# Nanobody variants against Na+/H+ antiporter subunit E

Target, Na+/H+ antiporter subunit E from Betaproteobacteria: MLHPAALVRLSLRFIAHCVLSGMATARIILRHRPARAGLVRLRTAPMSETGAAVLAALVSLTPGSSVIDIDPERREMLVHLLDLDSADATVAGIRRDFEPDVAALFPAGGRR

Starting nanobody, numbered sequentially along the chain: QVQLVESGGGLVQPGGSLRLSCAASGFTIDDHYMTWVRQAPGKGPEWIAVIKKDVEVLRTDSTKGRFTISRDNAKNTLYLQMTSLKPEDTALYYCAKREGLSLSLPEDYRGPGTQVTVSS

Modelled complex:
Amino acid sequence: MLHPAALVRLSLRFIAHCVLSGMATARIILRHRPARAGLVRLRTAPMSETGAAVLAALVSLTPGSSVIDIDPERREMLVHLLDLDSADATVAGIRRDFEPDVAALFPAGGRR
Amino acid sequence: QVQLVESGGGLVQPGGSLRLSCAASGFTIDDHYMTWVRQAPGKGPEWIAVIKKDVEVLRTDSTKGRFTISRDNAKNTLYLQMTSLKPEDTALYYCAKREGLSLSLPEDYRGPGTQVTVSS
């Protein structure tokens, strides 16, 4: 645990994403409007297999998204979204709010 | 001058497969959000998939995971691989350049399209 600021930042951003995503998901359910579900495939930053699993868990625990598959060899992650209208926000959240801190906490096998 | 030209459509039996191509000129497809859209007779356009760089988005509510988007940057060409085709997939398929991943964003430019007909 050599990055306490990254852990705090990651935790706060995760909580914020859960609240915002949960509110958005609840609005869809309460309004009974049809959601346009789909899949997002994206390439992740280099990180250990543990890091990839942690990133997948963070994404899956946010309401409205679930990681279906991880390919560590290709550095790809397949995410199912209940509503593709949130696809831009979901990708931005992974890229900005989760991925850098997870990669810093779980670097790719300690390679130089 | 921007130009998009689709090809690969045609008549196919249910359960068949087709690979649609969209040749682009006047811009580099890797730098933009590229999408496939279909329009059945008498219906509004239906967004299918979006790709940019290392992100792919696929709609699954209407296509059930049967379609895959891809591109070849060397040929500046976008592809749509369709499998397990059903009569409901009969439509004009066209590619378009968009501003983002969201379904509600407008298309900047679209091609004339290629007809896909699935009939026994």
């Amino acid at each position: 645990m050599l990055h306490p600021a990254a852990l705090v930042r990651l935790s706060l951003r995760f909580i914020a994403h859960c609240v915002l995503s949960g509110m958005a998901t609840a609005r869809i359910i309460l309004r009974h409007r049809p959601a346009r579900a789909g899949l997002v495939r994206l390439r992740t930053a280099p990180m250990s297999e543990t890091g990839a699993a942690v990133l997948a868990a963070l994404v899956s625990l946010t309401p409205g998204s679930s990681v279906i598959d991880i390919d560590p060899e290709r550095r790809e992650m397949l995410v199912h979204l209940l509503d593709l209208d949130s696809a831009d926000a979901t990708v931005a959240g992974i890229r900005r709010d989760f991925e850098p801190d997870v990669a810093a906490l779980f670097p790719a096998g300690g390679r130089r | 001058q921007v130009q998009l030209v689709e090809s690969g459509g045609g008549l196919v039996q249910p359960g068949g497969s087709l690979r649609l191509s969209c040749a682009a000129s006047g811009f580099t497809i890797d730098d933009h959000y590229m999408t496939w859209v279909r329009q059945a007779p008498g219906k509004g356009p239906e967004w299918i998939a979006v790709i940019k760089k290392d992100v792919e988005v696929l709609r699954t509510d209407s296509t059930k995971g049967r379609f895959t988007i891809s591109r070849d940057n060397a040929k500046n060409t976008l592809y749509l691989q369709m499998t397990s085709l059903k009569p409901e997939d009969t439509a004009l398929y066209y590619c378009a350049k968009r501003e983002g991943l969201s379904l509600s964003l407008p298309e900047d430019y679209r091609g004339p399209g290629t007809q896909v007909t699935v009939s026994s």

All structures and binding outcomes described here were predicted by computation, and none was measured in an experiment.

## Trial 1: R59E

The binder bearing R59E in CDR2 was predicted to hold the target less well than the starting design. R59 had packed against target R36 despite their shared positive charge. Glutamate offered a complementary charge, but the variant could not be placed reliably on the target, suggesting that arginine's packing mattered more than the repulsion.

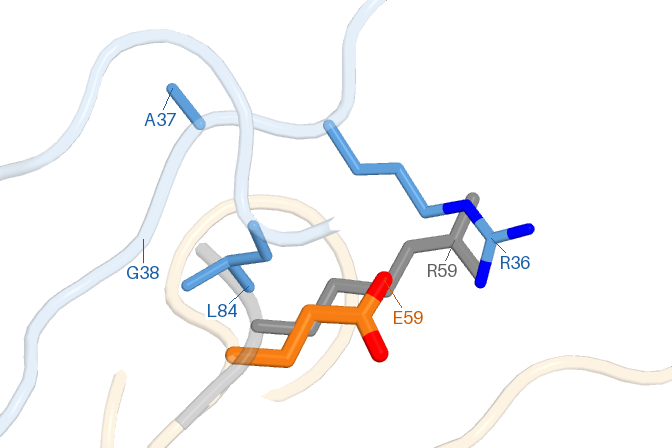
R59E near target R36, A37, G38 and L84, with the old side chain gray, the new one orange and target residues blue. Throughout, dashed lines are the polar contacts of just the one model drawn; the text counts only contacts that most of the models share.

## Trial 2: L105Y

After L105Y in CDR3, computed affinity stayed about level with the starting design, which was retained. Both side chains only grazed target D88, and new packing between binder D61 and target R36 brought no evident benefit.

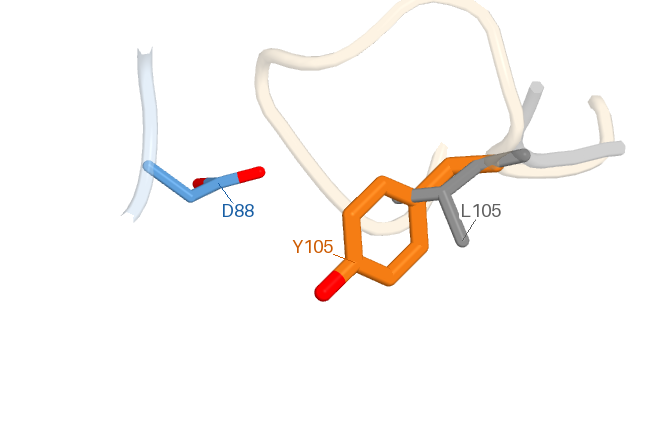
L105Y beside target D88.

## Trial 3: L101R

L101R in CDR3 yielded a far looser predicted binder than the starting design. Leucine had rested on A87, D88 and V91 of a target helix, with its backbone hydrogen-bonded to D88. The variant had no dependable bound model; a long, charged side chain probably suited this partly nonpolar patch poorly.

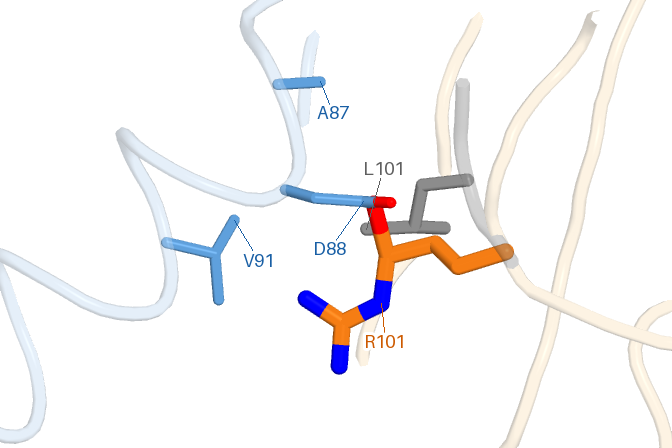
L101R with target A87, D88 and V91.

## Trial 4: L103P

The CDR3 variant L103P was modelled to bind more strongly than the starting design and became the best design so far. Leucine had packed only against target R36, whereas proline also reached target L84 and D85. Binder S102 gained packing on target D85, binder S104 hydrogen-bonded to target R36, and the close approach of charges between binder R59 and that arginine disappeared. Proline may have stiffened the loop in a shape that fitted the helix.

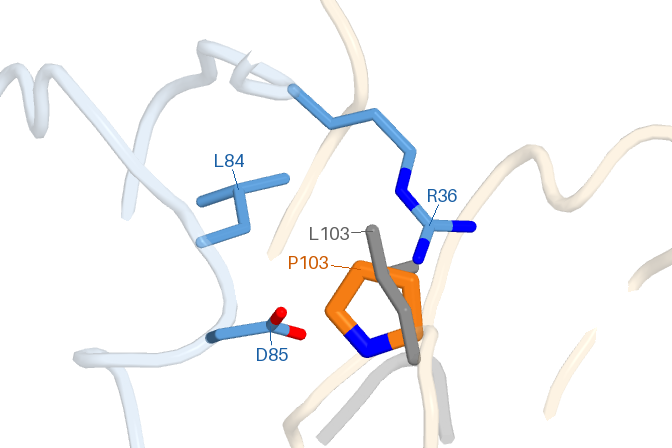
L103P with target R36, L84 and D85.

## Trial 5: S102Y

The S102Y variant was a far weaker predicted binder than the best design so far. This CDR3 serine had packed against and hydrogen-bonded to target D85, while its backbone bonded to target D88. No reliable complex emerged with tyrosine, whose ring was probably too large for the site.

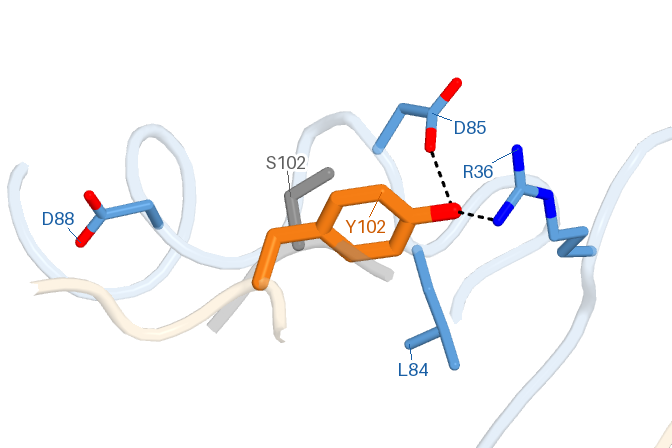
S102Y with target R36, L84, D85 and D88.

## Trial 6: Y33K

Y33K in CDR1 was predicted to impair binding relative to the best design so far. Tyrosine and lysine each made only marginal contact with target D88, so the contacts did not explain the loss.

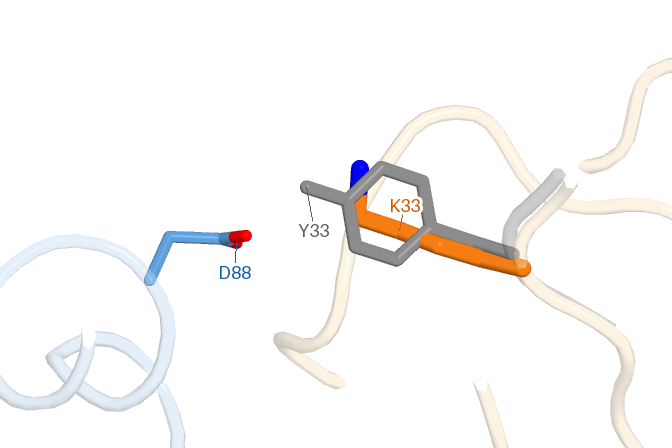
Y33K beside target D88.

## Trial 7: E56T, R98S and L105K

The binder bearing E56T, R98S and L105K was predicted to hold the target better than the best design so far, and all three changes were carried forward. In CDR2, T56 kept the backbone hydrogen bond to target R41 but gave up glutamate's salt bridge and packing there. In CDR3, position 98 had no lasting target contact before or after, and K105 lost leucine's light touch on target D88.

Elsewhere, binder S102 lost its packing on target D85 and backbone bond to target D88. Binder P103 stopped packing on target R36, whose charge again lay close to binder R59. These contacts did not account for the gain, and no single change could be credited.

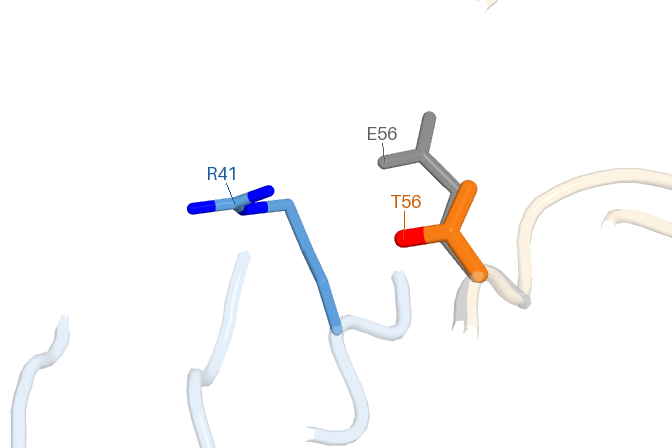
E56T beside target R41.

## Trial 8: L101T

After L101T, the binder showed a loss in computed affinity relative to the best design so far. Threonine kept the backbone bond to target D88 and added hydrogen bonds to that residue, but lost leucine's packing on target A87, D88 and V91. Binder V55 also lost its packing on target V91. Although binder D61 and P103 gained packing on target R36 and L84, respectively, the new contacts apparently could not replace nonpolar coverage of the helix.

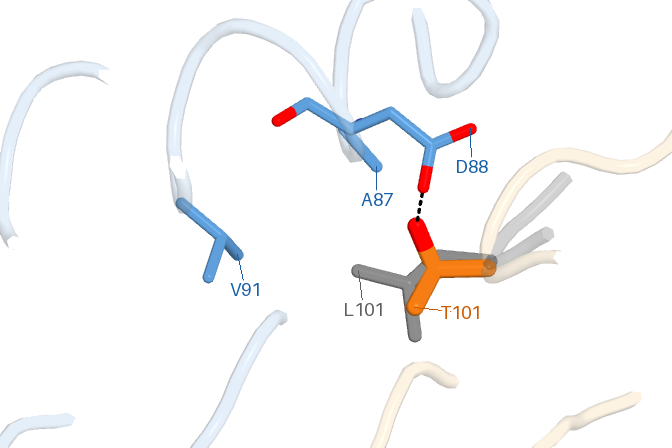
L101T with target A87, D88 and V91.

## Trial 9: Y33K, R59Q and G100R

Y33K, R59Q and G100R together yielded a far looser predicted binder than the best design so far. R59 had packed against target R36 and L84, while Y33 and the CDR3 residue G100 only brushed target D88. The variant's placement was uncertain. Y33K had been unfavorable alone, but its share of this loss could not be separated.

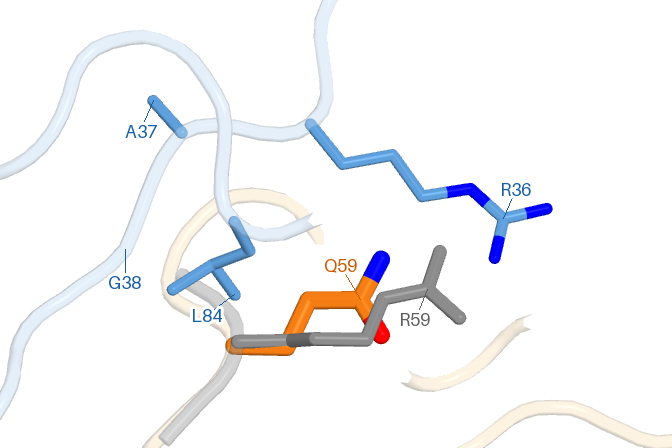
R59Q with target R36, A37, G38 and L84.

## Trial 10: S102F

The S102F variant was modelled to bind far less strongly than the best design so far. Serine only skimmed target L84, D85 and D88 in that design. Phenylalanine packed against the first two, but binder L101 lost its packing on target A87. As with tyrosine, a bulky ring probably disturbed the seating of CDR3.

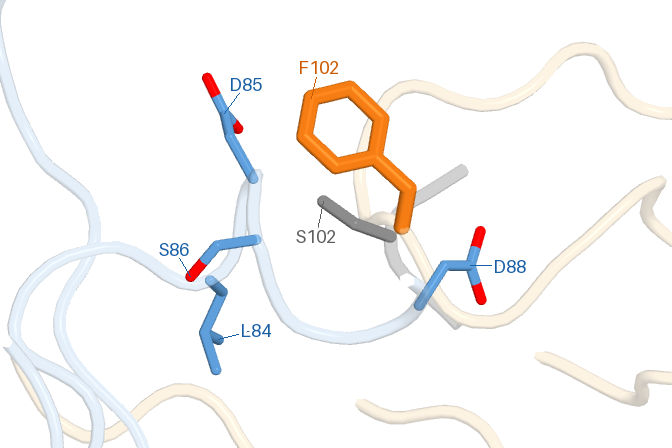
S102F with target L84, D85, S86 and D88.

## Trial 11: E99K

The E99K variant was a stronger predicted binder than the best design so far and replaced it. Neither residue at this CDR3 position contacted the target consistently. However, binder S102 gained packing on target D85, a hydrogen bond to that residue's backbone, and a bond from its own backbone to target D88. The effect was probably indirect, through loop shape or a charge better suited to these aspartates.

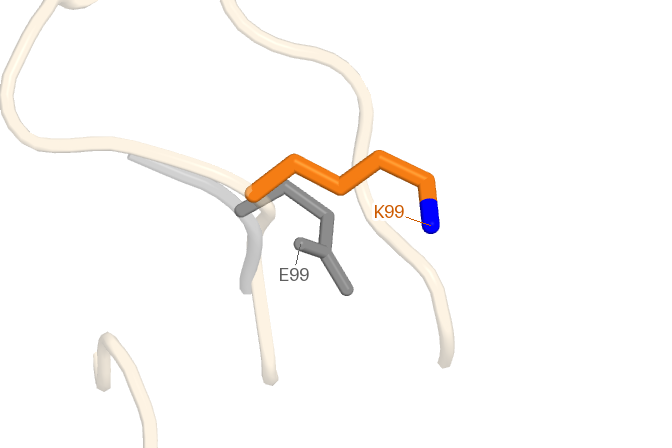
E99K, with no target residue near enough to be drawn.

## Trial 12: K52D

K52D in CDR2 made little predicted difference to binding, and the best design so far was retained. Neither side chain engaged the target steadily, and the loss of packing between binder D54 and target R43 had no apparent cost.

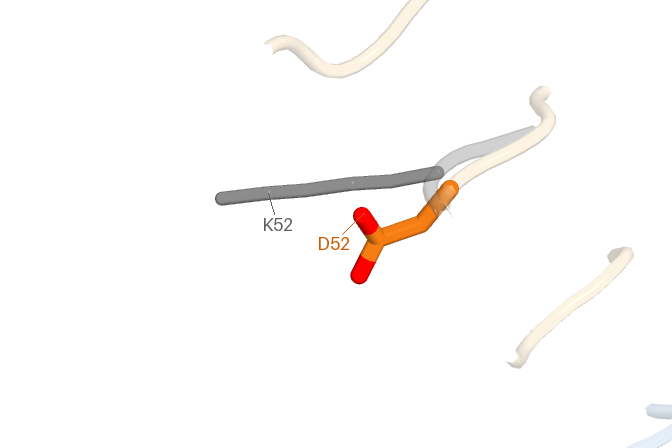
K52D, with no target residue within drawing range.

## Trial 13: V57L

The binder bearing V57L in CDR2 was predicted to hold the target less well than the best design so far. Both residues packed against target V40 and L84, and binder R59 gained packing on the latter. The contacts offered no clear cause, though the shorter, branched valine may have fitted better between the target's strand and helix.

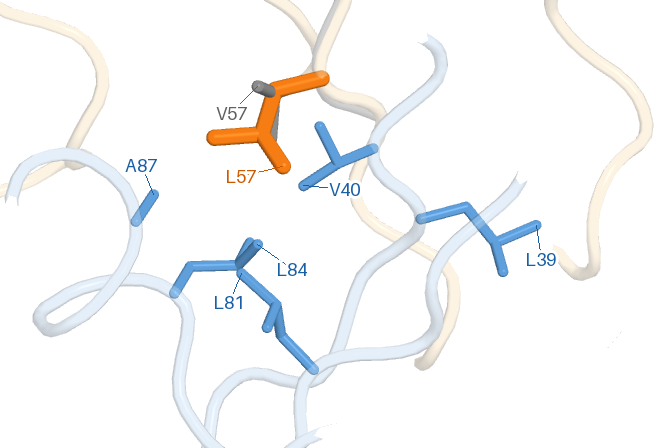
V57L with target L39, V40, L81, L84 and A87.

## Trial 14: Y33E

After Y33E, computed affinity roughly matched the best design so far, and the change was not kept. Where tyrosine had grazed target D88, glutamate brought a like charge close, and binder L101 lost packing on target A87. Because lysine here had been unfavorable, simple charge pairing did not explain this position.

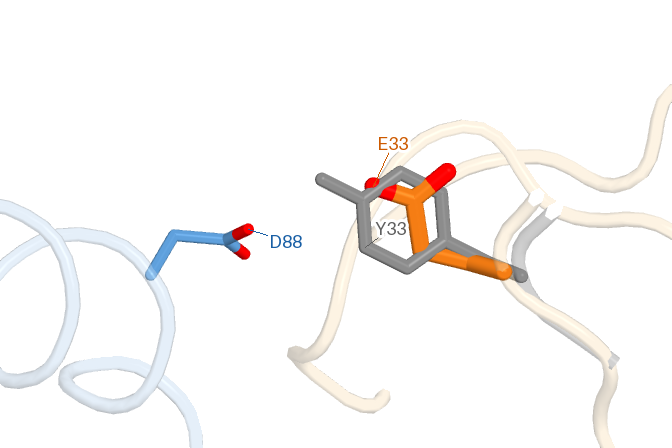
Y33E beside target D88.

## Trial 15: V55T, L58I and L101P

V55T, L58I and L101P together yielded a far looser predicted binder than the best design so far. In CDR2, T55 lost valine's packing on target V91, while I58 preserved the backbone bond to target L39. P101 kept packing only on target D88 and, having no amide hydrogen, lost the backbone bond to it. Binder S102 also lost hydrogen bonds to target L84, D85 and D88.

A new salt bridge from binder K105 to target D88 and packing of binder R59 on target L84 did not compensate. Reduced contact with the helix was the likely cause, though no change was isolated.

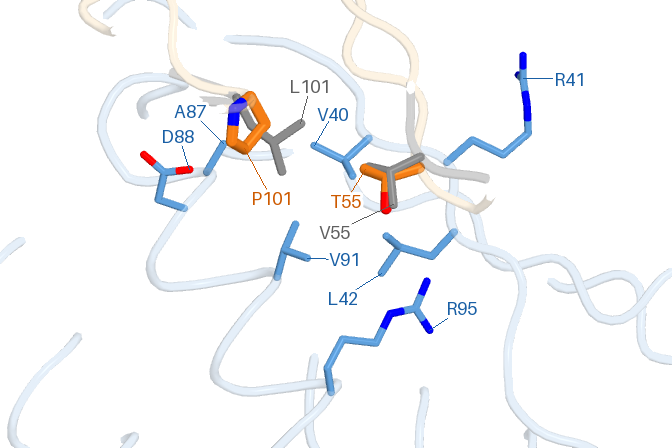
V55T and L101P with target V40, R41, L42, A87, D88, V91 and R95.

## Trial 16: V57E, R59L and G100Y

The variant with V57E, R59L and G100Y was modelled to bind far less strongly than the best design so far. V57 had packed against target V40 and L84, R59 had lain against target R36, and G100 had brushed target D88. No trustworthy bound arrangement was found. A charge beside nonpolar residues, loss of the arginine or added bulk in CDR3 could each have contributed.

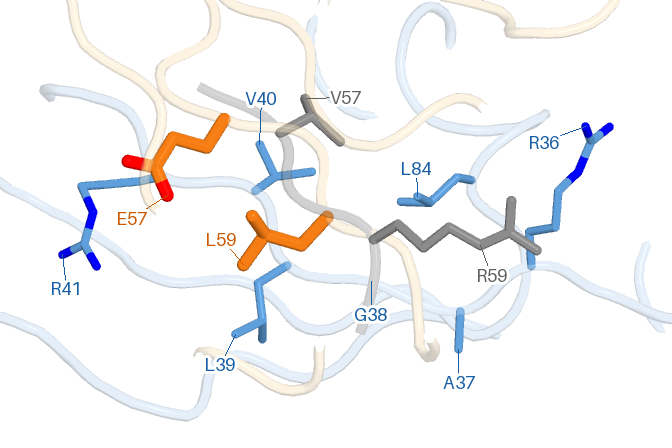
V57E and R59L laid onto the earlier design's pose, with target R36 through R41 and L84.

## Trial 17: K105A

The K105A variant was essentially no different from the best design so far in predicted binding and was not adopted. Alanine lost lysine's faint contact with target D88, and binder S102 lost hydrogen bonds to target L84, D85 and D88. Neither the lysine nor those particular bonds appeared essential.

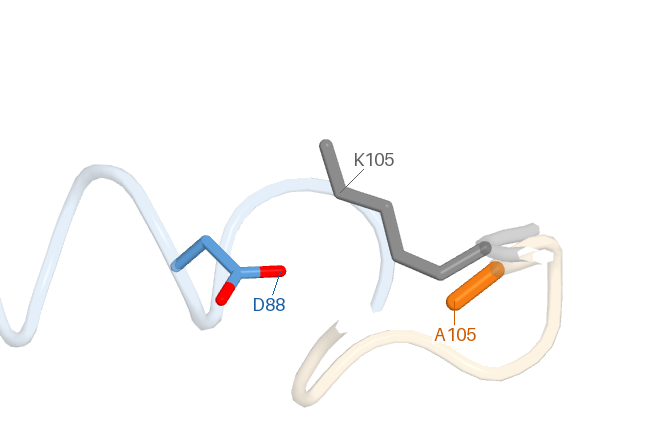
K105A beside target D88.

## Trial 18: V55I, L101N and S102G

V55I, L101N and S102G were together predicted to impair binding severely relative to the best design so far. I55 maintained packing on target V91, but N101 lost leucine's steady contact with the helix. G102 merely grazed target D88, without serine's packing or hydrogen bonds. The lost contacts implicated CDR3, although the three changes were not tested separately.

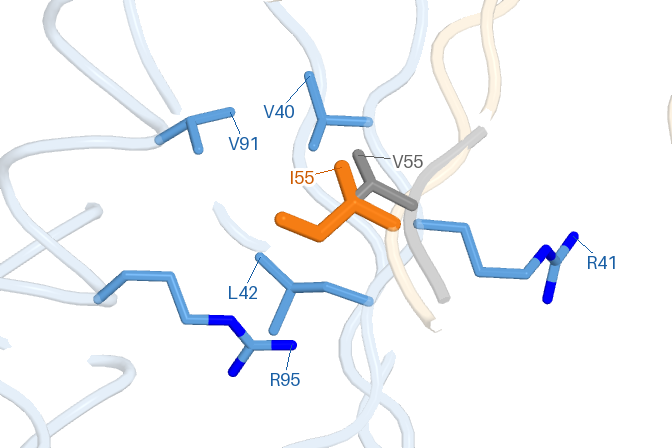
V55I with target V40, R41, L42, V91 and R95.

## Trial 19: S104N

The binder bearing S104N in CDR3 was predicted to hold the target about as well as the best design so far, which was retained. Serine had lightly touched target R36 and D85, and the larger asparagine packed against the latter without evident benefit.

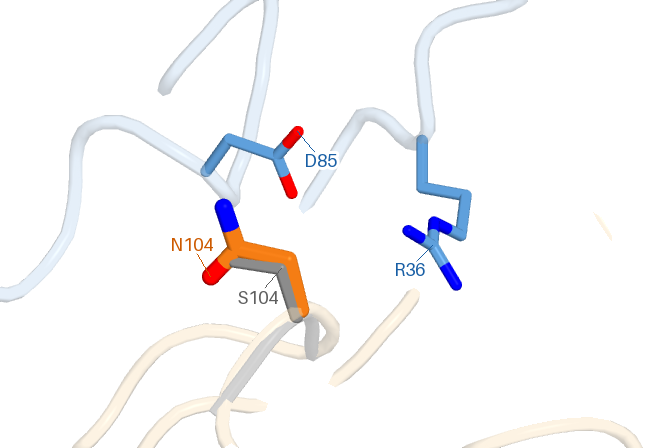
S104N with target R36 and D85.

## Final design

The overall best design came from trial 11 and carried E56T, R98S, E99K, L103P and L105K. It was predicted to bind far better than the starting design, and its interface was modelled with moderate confidence.

Final sequence: QVQLVESGGGLVQPGGSLRLSCAASGFTIDDHYMTWVRQAPGKGPEWIAVIKKDVTVLRTDSTKGRFTISRDNAKNTLYLQMTSLKPEDTALYYCAKSKGLSPSKPEDYRGPGTQVTVSS

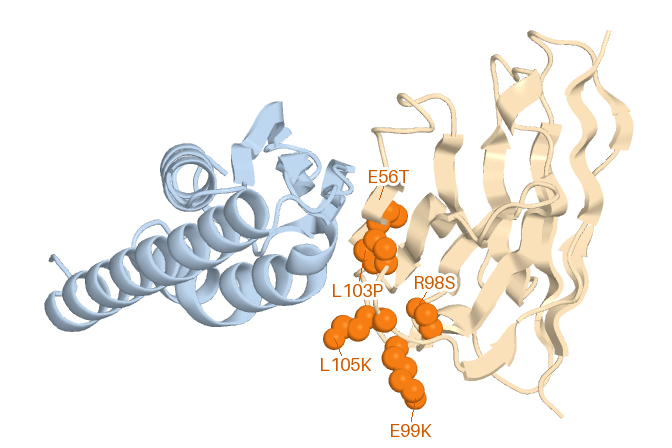
The whole final complex, with the target pale blue, the binder pale orange and side chains that differ from the start as orange spheres.

## What the predictions favored

The predictions favored a binder whose T56, L58 and framework T60 paired backbone to backbone with target R41, L39 and A37, with no need for a salt bridge at position 56. Nonpolar side chains flanked this pairing: binder V55 on target V91, binder V57 on target V40 and L84, and framework W47 on target L84. Binder D54 formed a salt bridge with target R95, and binder R59 packed against target R36.

Along the target helix, the preferred CDR3 had a nonpolar leucine at 101, a small, polar serine at 102 and proline at 103, with lysine rather than glutamate at 99. Binder positions 52, 104 and 105 tolerated the changes tried. The predictions argued against polar or charged residues at 101, aromatic rings at 102, leucine at 57, glutamate at 59 and lysine at 33.